How can an antibody grip a surface where acidic, basic and aromatic side chains lie next to one another? Covering the rings sheds water, but covering the neighboring charges is costly unless they receive polar partners. This was the problem posed by a site on a CENP-V/GFA domain-containing protein from Alphaproteobacteria.

The target sequence was: MKGSCACGQVQVETRGEPYRVGVCHCMTCRKAHGAPFNFYAVFPPEAVTVSGEVIAFASTEKVRRFSCRNCGAPIYSTYFREDEFYVHPGSFDEIGAFTPTYELWTKRREPWLPAFPTCVSQFPESRQKWTRREPE

The starting antibody Fv was: VH: QVQLVQSGAEVKKPGASVKVSCKASGYYFLSYDMNWVRQAPRQGLEWMGMIIPGNGKTRYAQKFKDRVTMTRDTSTSTVYMELSSLRSEDTAVYYCARVDYERPIIAADYWGQGTLVTVSS VL: DIVMTQTPLSLSVTPGQPASISCRSSESLETEYGANSLYWYLHKPGQPPQLLIYLAKRRVSGVPDRFSGSGSGTDFTLKISRVEAEDVGVYYCMQVGLEADTFGGGTKVEIK

The predicted pose of the binder on its target:
């Protein structure tokens, strides 16, 4: 799957299937993306190639969010001590390639936004138990 | 080209303080955290602490938390490590080391040249 | 802080033979998502430490495939399938924690 930032200077490519695809409504995700939620697909590091210049922001002690140095578009995030890349399907040229199966922090969901129909799992806050791959 | 250039060797008496500097260049200073690691003569590597240049937050090894202060100056892309109440056991080479967060590798990828601090009476 | 214990303290290895270094932690290094926050460095005199293995088993790009890491929880191993002259130095395991990182005591590898 191929995509880019808004200005095109950062390119992103993924190979194979993601571990999982999710939505997070937490406040740090909302503020980092300027949107009422963050939509992401999680891959092993070897499945993601990023070219062009990015800058990092420490949004929490554990999360680093990378954006295009030129246009500021969010590209990917990493989580402390985990071997996972969190890419954002909004960067990809193809629409409909990724379907979310779970929502986190649903207590922060906008009142007008219904639960996503494909998200069979919904959590008021973070999950207590994680699996690398989500069941369909 | 990433470079970490540290201040020169120092000789101190017991009870004094030392402040070692580490000037970063060749990368965006605020995107990478900085570790401080030391190695005493004939000893292994010892992690002292780290600083997040973007917000100035620090974490220190328990052994050093009451004597160490790490700071940064974002205008000069420089981090500092100050160790107080020096003892002879603090004689060591002190390194700054950049932490790579561009990938989920949370480990130092570039190291300064080291600063020898000698504590002698 | 988590205590890291390496064994042996030193190894003397005939060139071309395997070497194995053990690292044990005082607490589990397993992360929330099932990785293990354990790293292997090689420190040669006069050079900065070089990262070989991250997250217990992942080899850094450019590190020869004769180096491999394994283990989980509290017990970890670095293996060198065939030791070469350039592999001489002191090997350290290191854990990355939420509060502090800690190094193991080091294992000196020599050619005999």
């Amino acid at each position: 799957m191929k995509g880019s930032c808004a200005c095109g200077q950062v390119q992103v490519e993924t190979r194979g299937e993601p571990y999982r695809v999710g939505v997070c409504h937490c406040m740090t995700c909302r503020k980092a993306h300027g949107a009422p939620f963050n939509f992401y697909a999680v891959f092993p590091p070897e499945a993601v190639t990023v070219s062009g210049e990015v800058i990092a922001f420490a949004s929490t002690e554990k999360v680093r969010r990378f954006s295009c140095r030129n246009c500021g578009a969010p590209i990917y995030s990493t989580y402390f001590r985990e071997d996972e890349f969190y890419v954002h399907p909004g960067s990809f040229d193809e629409i409909g390639a990724f379907t979310p199966t779970y929502e986190l922090w649903t207590k922060r969901r906008e009142p007008w936004l219904p639960a996503f129909p494909t998200c069979v799992s919904q959590f008021p806050e973070s999950r207590q138990k994680w699996t690398r791959r989500e069941p369909e | 080209q990433v470079q970490l250039v540290q201040s020169g060797a120092e000789v101190k008496k017991p009870g004094a303080s030392v402040k070692v500097s580490c000037k970063a260049s060749g990368y965006y200073f605020l995107s990478y955290d900085m570790n401080w690691v030391r190695q005493a003569p004939r000893q292994g590597l010892e992690w002292m602490g780290m600083i997040i240049p973007g917000n100035g937050k620090t974490r220190y090894a328990q052994k050093f938390k009451d004597r160490v202060t790490m700071t940064r100056d974002t205008s000069t892309s420089t981090v500092y490590m100050e160790l107080s109440s020096l003892r002879s056991e603090d004689t060591a080479v002190y390194y700054c080391a950049r932490v790579d967060y561009e990938r989920p590798i949370i480990a130092a990828d570039y190291w300064g040249q080291g600063t020898l601090v000698t504590v002698s009476s | 802080d988590i205590v890291m214990t390496q064994t042996p303290l030193s190894l003397s290895v005939t060139p071309g033979q395997p070497a194995s270094i053990s690292c044990r932690s005082s607490e589990s290094l397993e992360t929330e998502y099932g990785a293990n926050s354990l790293y292997w460095y090689l420190h040669k005199p006069g050079q900065p430490p070089q990262l070989l293995i991250y997250l217990a088993k992942r080899r850094v790009s450019g590190v020869p495939d004769r180096f491999s890491g394994s283990g989980s929880g509290t017990d970890f191993t670095l293996k060198i399938s065939r030791v070469e002259a350039e592999d001489v130095g002191v090997y350290y395991c290191m854990q990355v924690g939420l509060e502090a990182d800690t190094f193991g005591g080091g294992t000196k590898v020599e050619i005999k």

All structures and all effects of mutation described here came from computational prediction, and none was measured. Residues were numbered sequentially along each chain, without an antibody numbering scheme. Each design was built on the incumbent, the best variant so far, and compared with it.

The first design combined light-chain T31Y and S37Q in CDR-L1. The threonine had rested against target R81 and E82, hydrogen bonding to the latter, while the serine had touched target R81. The pair ranked far lower, and no reliable binding geometry emerged. Larger side chains may have crowded this target loop, although the two effects could not be separated.

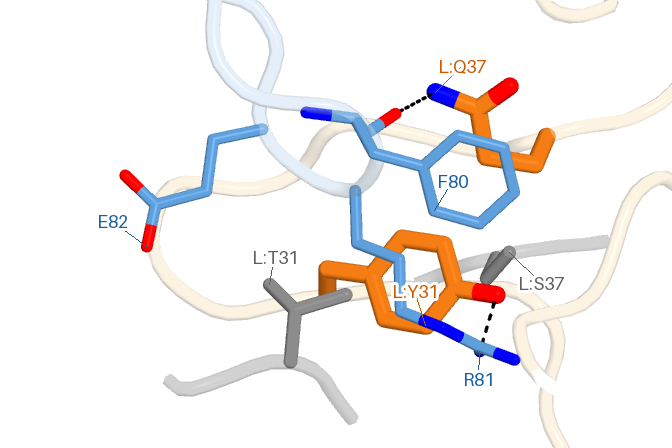
Light-chain T31Y and S37Q are shown with old side chains in gray, new ones in orange, and target F80, R81 and E82 in blue. Only one of the repeated predictions is pictured each time, with dashes for its possible hydrogen bonds; the discussion ignores those that don't recur across predictions.

The second design made light-chain E32M, replacing a glutamate whose backbone hydrogen bonded to target E82. The ranking was essentially unchanged, so the incumbent stayed. Methionine kept that bond, as expected of a main-chain interaction, and leaned on target W130. Its neighbor, light-chain Y33, added a hydrogen bond to target R20 and contacts with target T131 and R132. Extra contacts alone evidently did not make a better design.

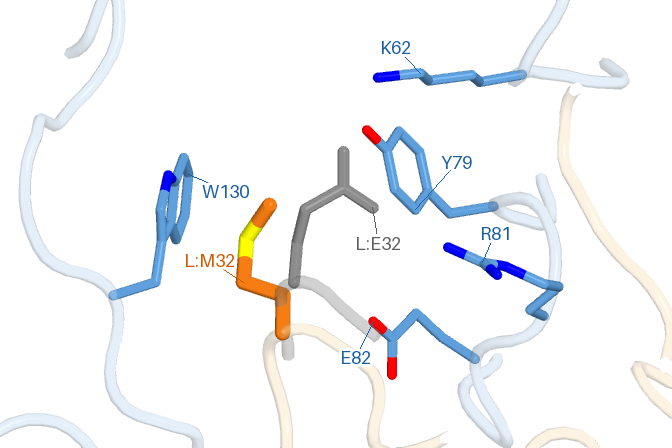
Light-chain E32M is shown near target R81, E82 and W130.

Heavy-chain S31Y, in CDR-H1, replaced a serine that sat against target A56 and hydrogen bonded to its backbone. This mutation was computed to be strongly unfavorable, and the antibody could not be placed with confidence. Tyrosine also carries a hydroxyl, but much farther from the main chain, so it probably could not reproduce serine's close approach to the target strand.

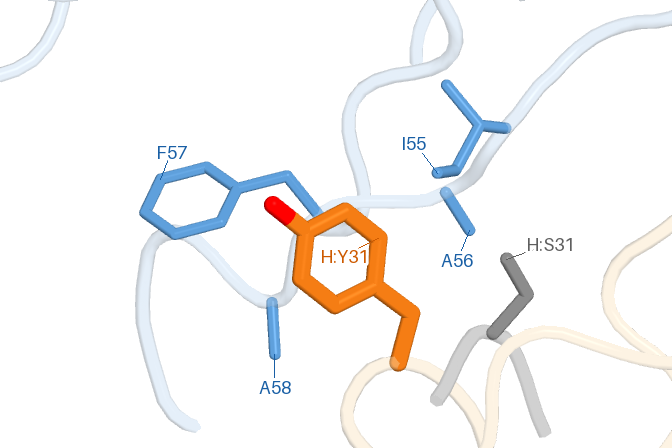
Heavy-chain S31Y is shown beside target I55, A56, F57 and A58.

Light-chain T31E changed only the threonine that contacted target R81 and E82. The design fell far below the incumbent, with no dependable model of the complex. Glutamate might have paired with the arginine, but it also removed a hydrogen bond donor and brought negative charge toward target E82. Together with the first design, this suggested a need for a small polar residue here.

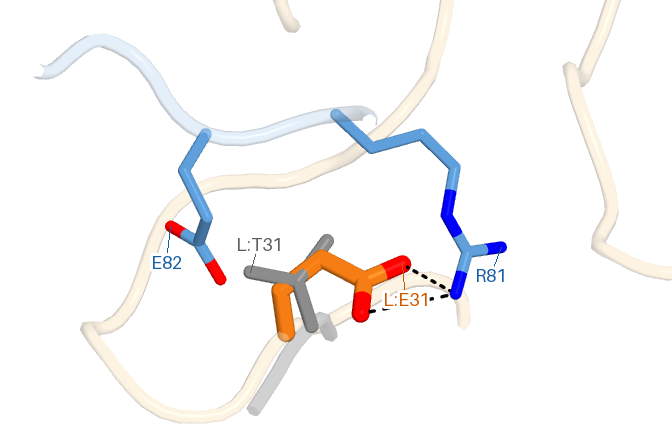
Light-chain T31E is shown with target R81 and E82.

The fifth design paired heavy-chain D33Y in CDR-H1 with light-chain V96E in CDR-L3. The aspartate had formed a salt bridge with target R64. The valine had lain against target F80 and R81, its backbone hydrogen bonding to that arginine. The combination ranked much lower and left the binding mode uncertain. Losing an ion pair and placing a charge beside a phenyl ring were both plausible causes.

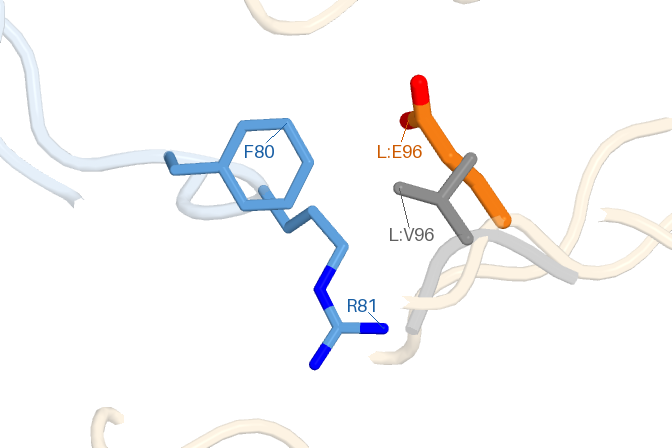
Light-chain V96E is shown next to target F80 and R81.

Next came heavy-chain Y28R in CDR-H1 and heavy-chain R103F in CDR-H3. The tyrosine had covered target I55, whereas the arginine had only grazed target F85. Together they were computed to be highly unfavorable. With no trustworthy structure to inspect, the loss of nonpolar contact at target I55 remained only one possible explanation.

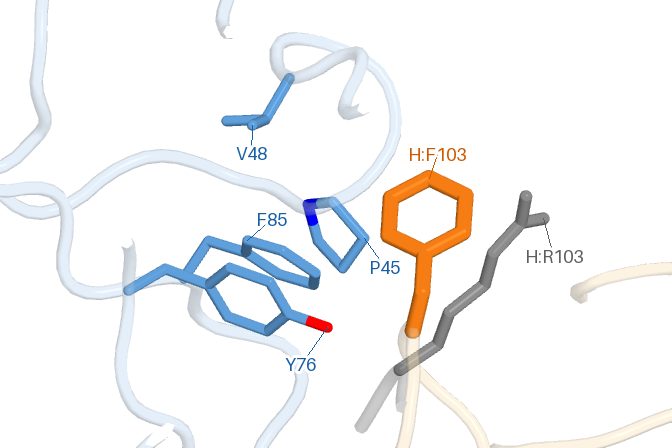
Heavy-chain R103F is shown among target P45, V48, Y76 and F85.

The seventh design joined heavy-chain S31V, at the serine bonded to the backbone of target A56, with heavy-chain I106M, at a CDR-H3 isoleucine touching target F80. It ranked far lower, and its docking was unresolved. Valine lacks a hydroxyl, which fitted the idea that the serine's short hydrogen bond mattered, but methionine could also have contributed.

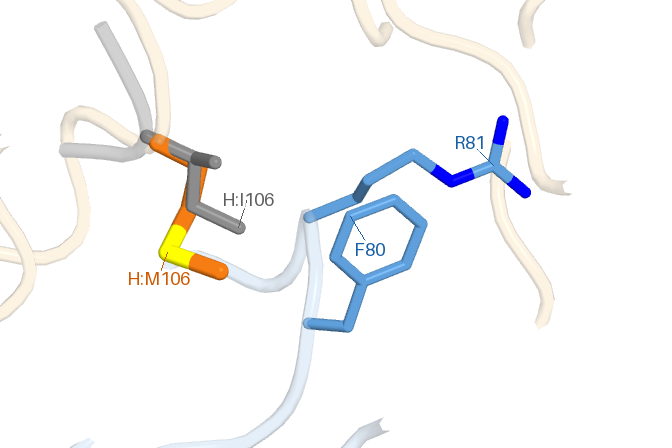
Heavy-chain I106M is shown beside target F80 and R81.

Light-chain Y33R altered a CDR-L1 tyrosine nestled among target Y79, E82, E84 and W130, with a backbone hydrogen bond to E82. The design ranked higher and replaced the starting sequence as the incumbent. Arginine stayed against target E82 and W130, formed a salt bridge with E84, and hydrogen bonded to Y86 and, through a backbone interaction, to R132. A long, positive hydrogen bond donor apparently suited this partly acidic patch well enough to offset the nearby like charge of target R20.

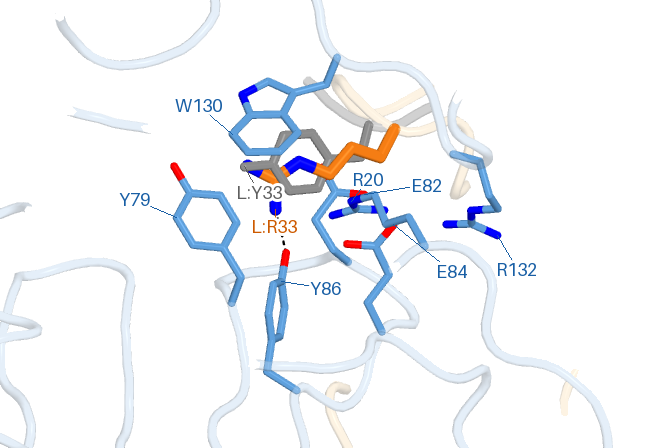
Light-chain Y33R is shown among target R20, E82, E84, Y86, W130 and R132.

On that background, heavy-chain Y101V in CDR-H3 was combined with light-chain G97S in CDR-L3. The tyrosine had contacted target R64 and F66 and hydrogen bonded to R64, while the glycine had just skimmed target F80 and R81. The pair was computed to be favorable, and both mutations were carried forward. Neither new residue made more than glancing contact, and light-chain L98 lost touch with target R81. However, heavy-chain E102 now met target F66 and made a backbone hydrogen bond to target Y76, and heavy-chain R103 settled against target F85. The benefit may therefore have come from a resettling of CDR-H3, though neither mutation could be credited alone.

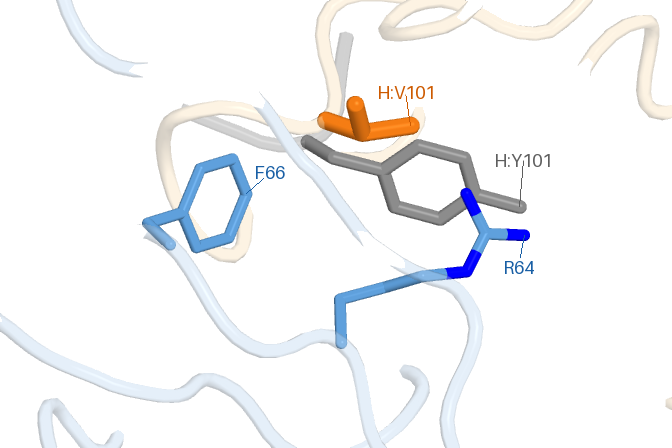
Heavy-chain Y101V is shown with target R64 and F66.

Light-chain S97F then replaced the new serine at the fringe of target F80 and R81. This design ranked lower. The phenylalanine lay against target R81 and made a backbone hydrogen bond to it, but other interactions disappeared: heavy-chain E102 with target F66, light-chain E32 with target E82, and light-chain L98 with target F80. The ring seemed to win its own contact by disturbing the wider fit.

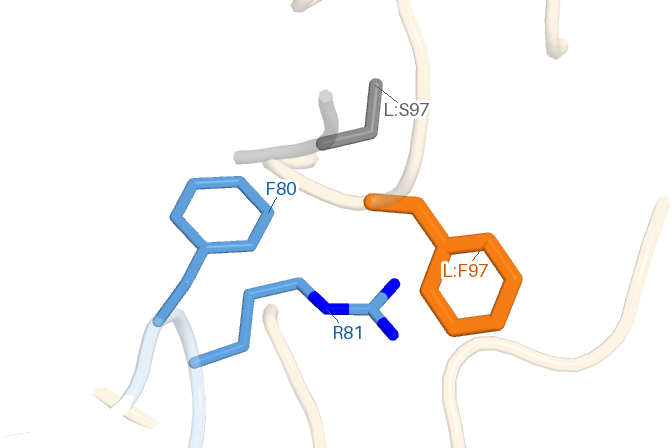
Light-chain S97F is shown near target F80 and R81.

The eleventh design carried heavy-chain V99D in CDR-H3 and light-chain R58Y in CDR-L2. The valine had no consistent contact with the target, while the arginine touched target P45 and formed salt bridges with target E46 and D83. The result was computed to be unfavorable. Tyrosine still reached those residues and hydrogen bonded to D83, but the ion pairs were gone, as was the contact between heavy-chain E102 and target F66. Lost charge pairing was a likely cause, although the new aspartate might also have unsettled its loop.

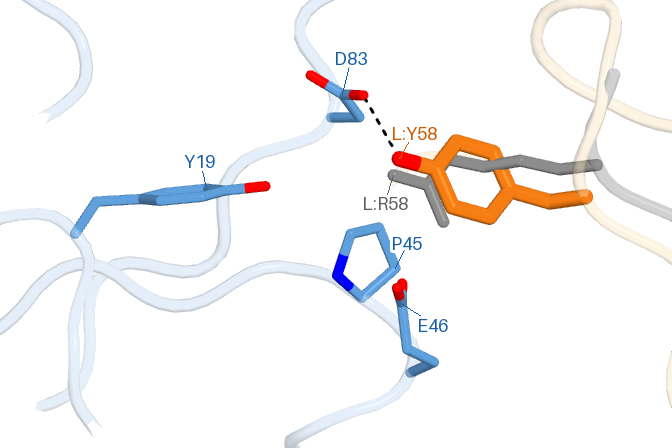
Light-chain R58Y is shown beside target P45, E46 and D83.

Light-chain R33W and V96W were tried together. The arginine had held polar links to target E82, E84, Y86 and R132, and the valine had touched target F80 while bonding through its backbone to target R81. The design ranked far below the incumbent. Light-chain W96 preserved the valine's interactions, whereas light-chain W33 made broad contact without any of arginine's polar links. Elsewhere, heavy-chain R59 gained a salt bridge to target E61, and heavy-chain R103 left target F85. Covering polar groups without partnering them was probably costly, though bulk at light-chain position 96 may have mattered too.

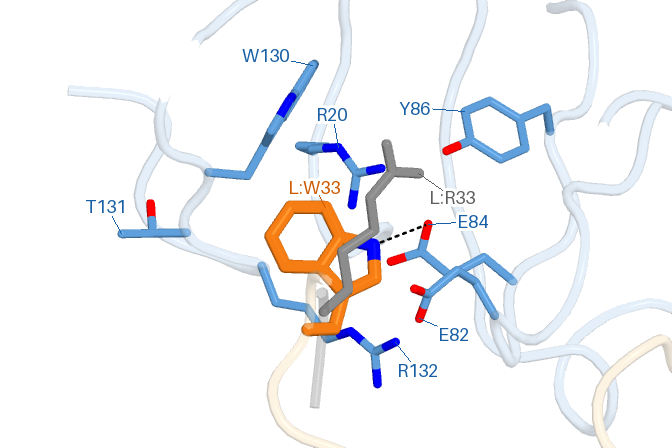
Light-chain R33W is shown among target R20, E82, E84, Y86, W130 and R132.

Heavy-chain I106Y exchanged the isoleucine on target F80 for an aromatic residue. It was computed to be favorable and became part of the incumbent. Tyrosine spread across target Y79, F80 and R81 and hydrogen bonded to target T78. Heavy-chain V101 and P104 also engaged T78, and V101 closed against target R64. These gains apparently outweighed losing the links from heavy-chain E102 to target Y76 and heavy-chain R103 to target F85, along with the salt bridge from light-chain R33 to target E84. A ring tipped with a hydroxyl seemed well matched to this mixed surface.

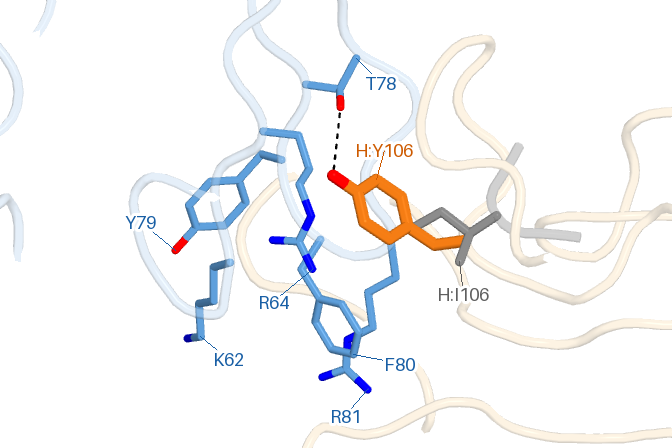
Heavy-chain I106Y is shown with target R64, T78, Y79, F80 and R81.

The fourteenth design combined light-chain R33Y and A35H. The arginine still hydrogen bonded to target E82, Y86 and R132, while the alanine only brushed target R81, E82, D83 and R132. The pair ranked much lower. Histidine gained hydrogen bonds to target R132 and the backbone of target E82, but the restored tyrosine lacked the bonds to Y86 and R132, and light-chain S37 lost its bond to target R81. This again suggested that arginine's hydrogen bonds mattered, without excluding a penalty from histidine.

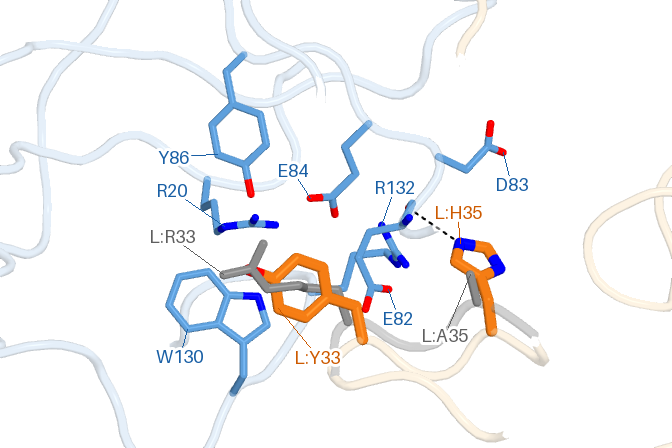
Light-chain R33Y and A35H are shown near target E82, D83, E84, Y86, W130 and R132.

The best design overall thus carried heavy-chain Y101V and I106Y with light-chain Y33R and G97S. It ranked far higher than the start, and its interface was predicted with confidence.

Its sequence was: VH: QVQLVQSGAEVKKPGASVKVSCKASGYYFLSYDMNWVRQAPRQGLEWMGMIIPGNGKTRYAQKFKDRVTMTRDTSTSTVYMELSSLRSEDTAVYYCARVDVERPIYAADYWGQGTLVTVSS VL: DIVMTQTPLSLSVTPGQPASISCRSSESLETERGANSLYWYLHKPGQPPQLLIYLAKRRVSGVPDRFSGSGSGTDFTLKISRVEAEDVGVYYCMQVSLEADTFGGGTKVEIK

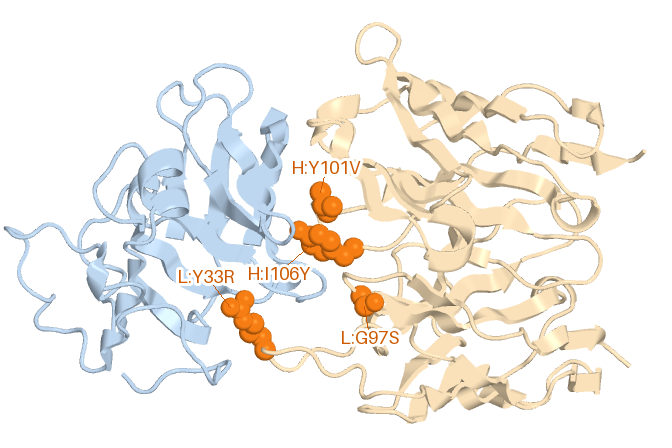
The whole final complex is shown with the target in pale blue, the antibody in pale orange, and side chains that differ from the start as orange spheres.

The predictions favored a binder that surrounded the target segment from T78 to Y86 with both nonpolar surface and polar partners. The clearest preferences were for tyrosine at heavy-chain 106 and arginine at light-chain 33, with heavy-chain V101 and light-chain S97 favored as a pair. Small hydroxyl-bearing residues were preferred at position 31 of both chains. Less directly, paired mutations supported keeping an acid at heavy-chain 33 opposite target R64, a base at light-chain 58 opposite target E46 and D83, an aromatic at heavy-chain 28 over target I55, and a compact nonpolar residue at light-chain 96 beside target F80. The predictions disfavored bulk at either position 31 or at light-chain 97, an acid at light-chain 31, and designs that traded well-partnered charges for aromatic rings.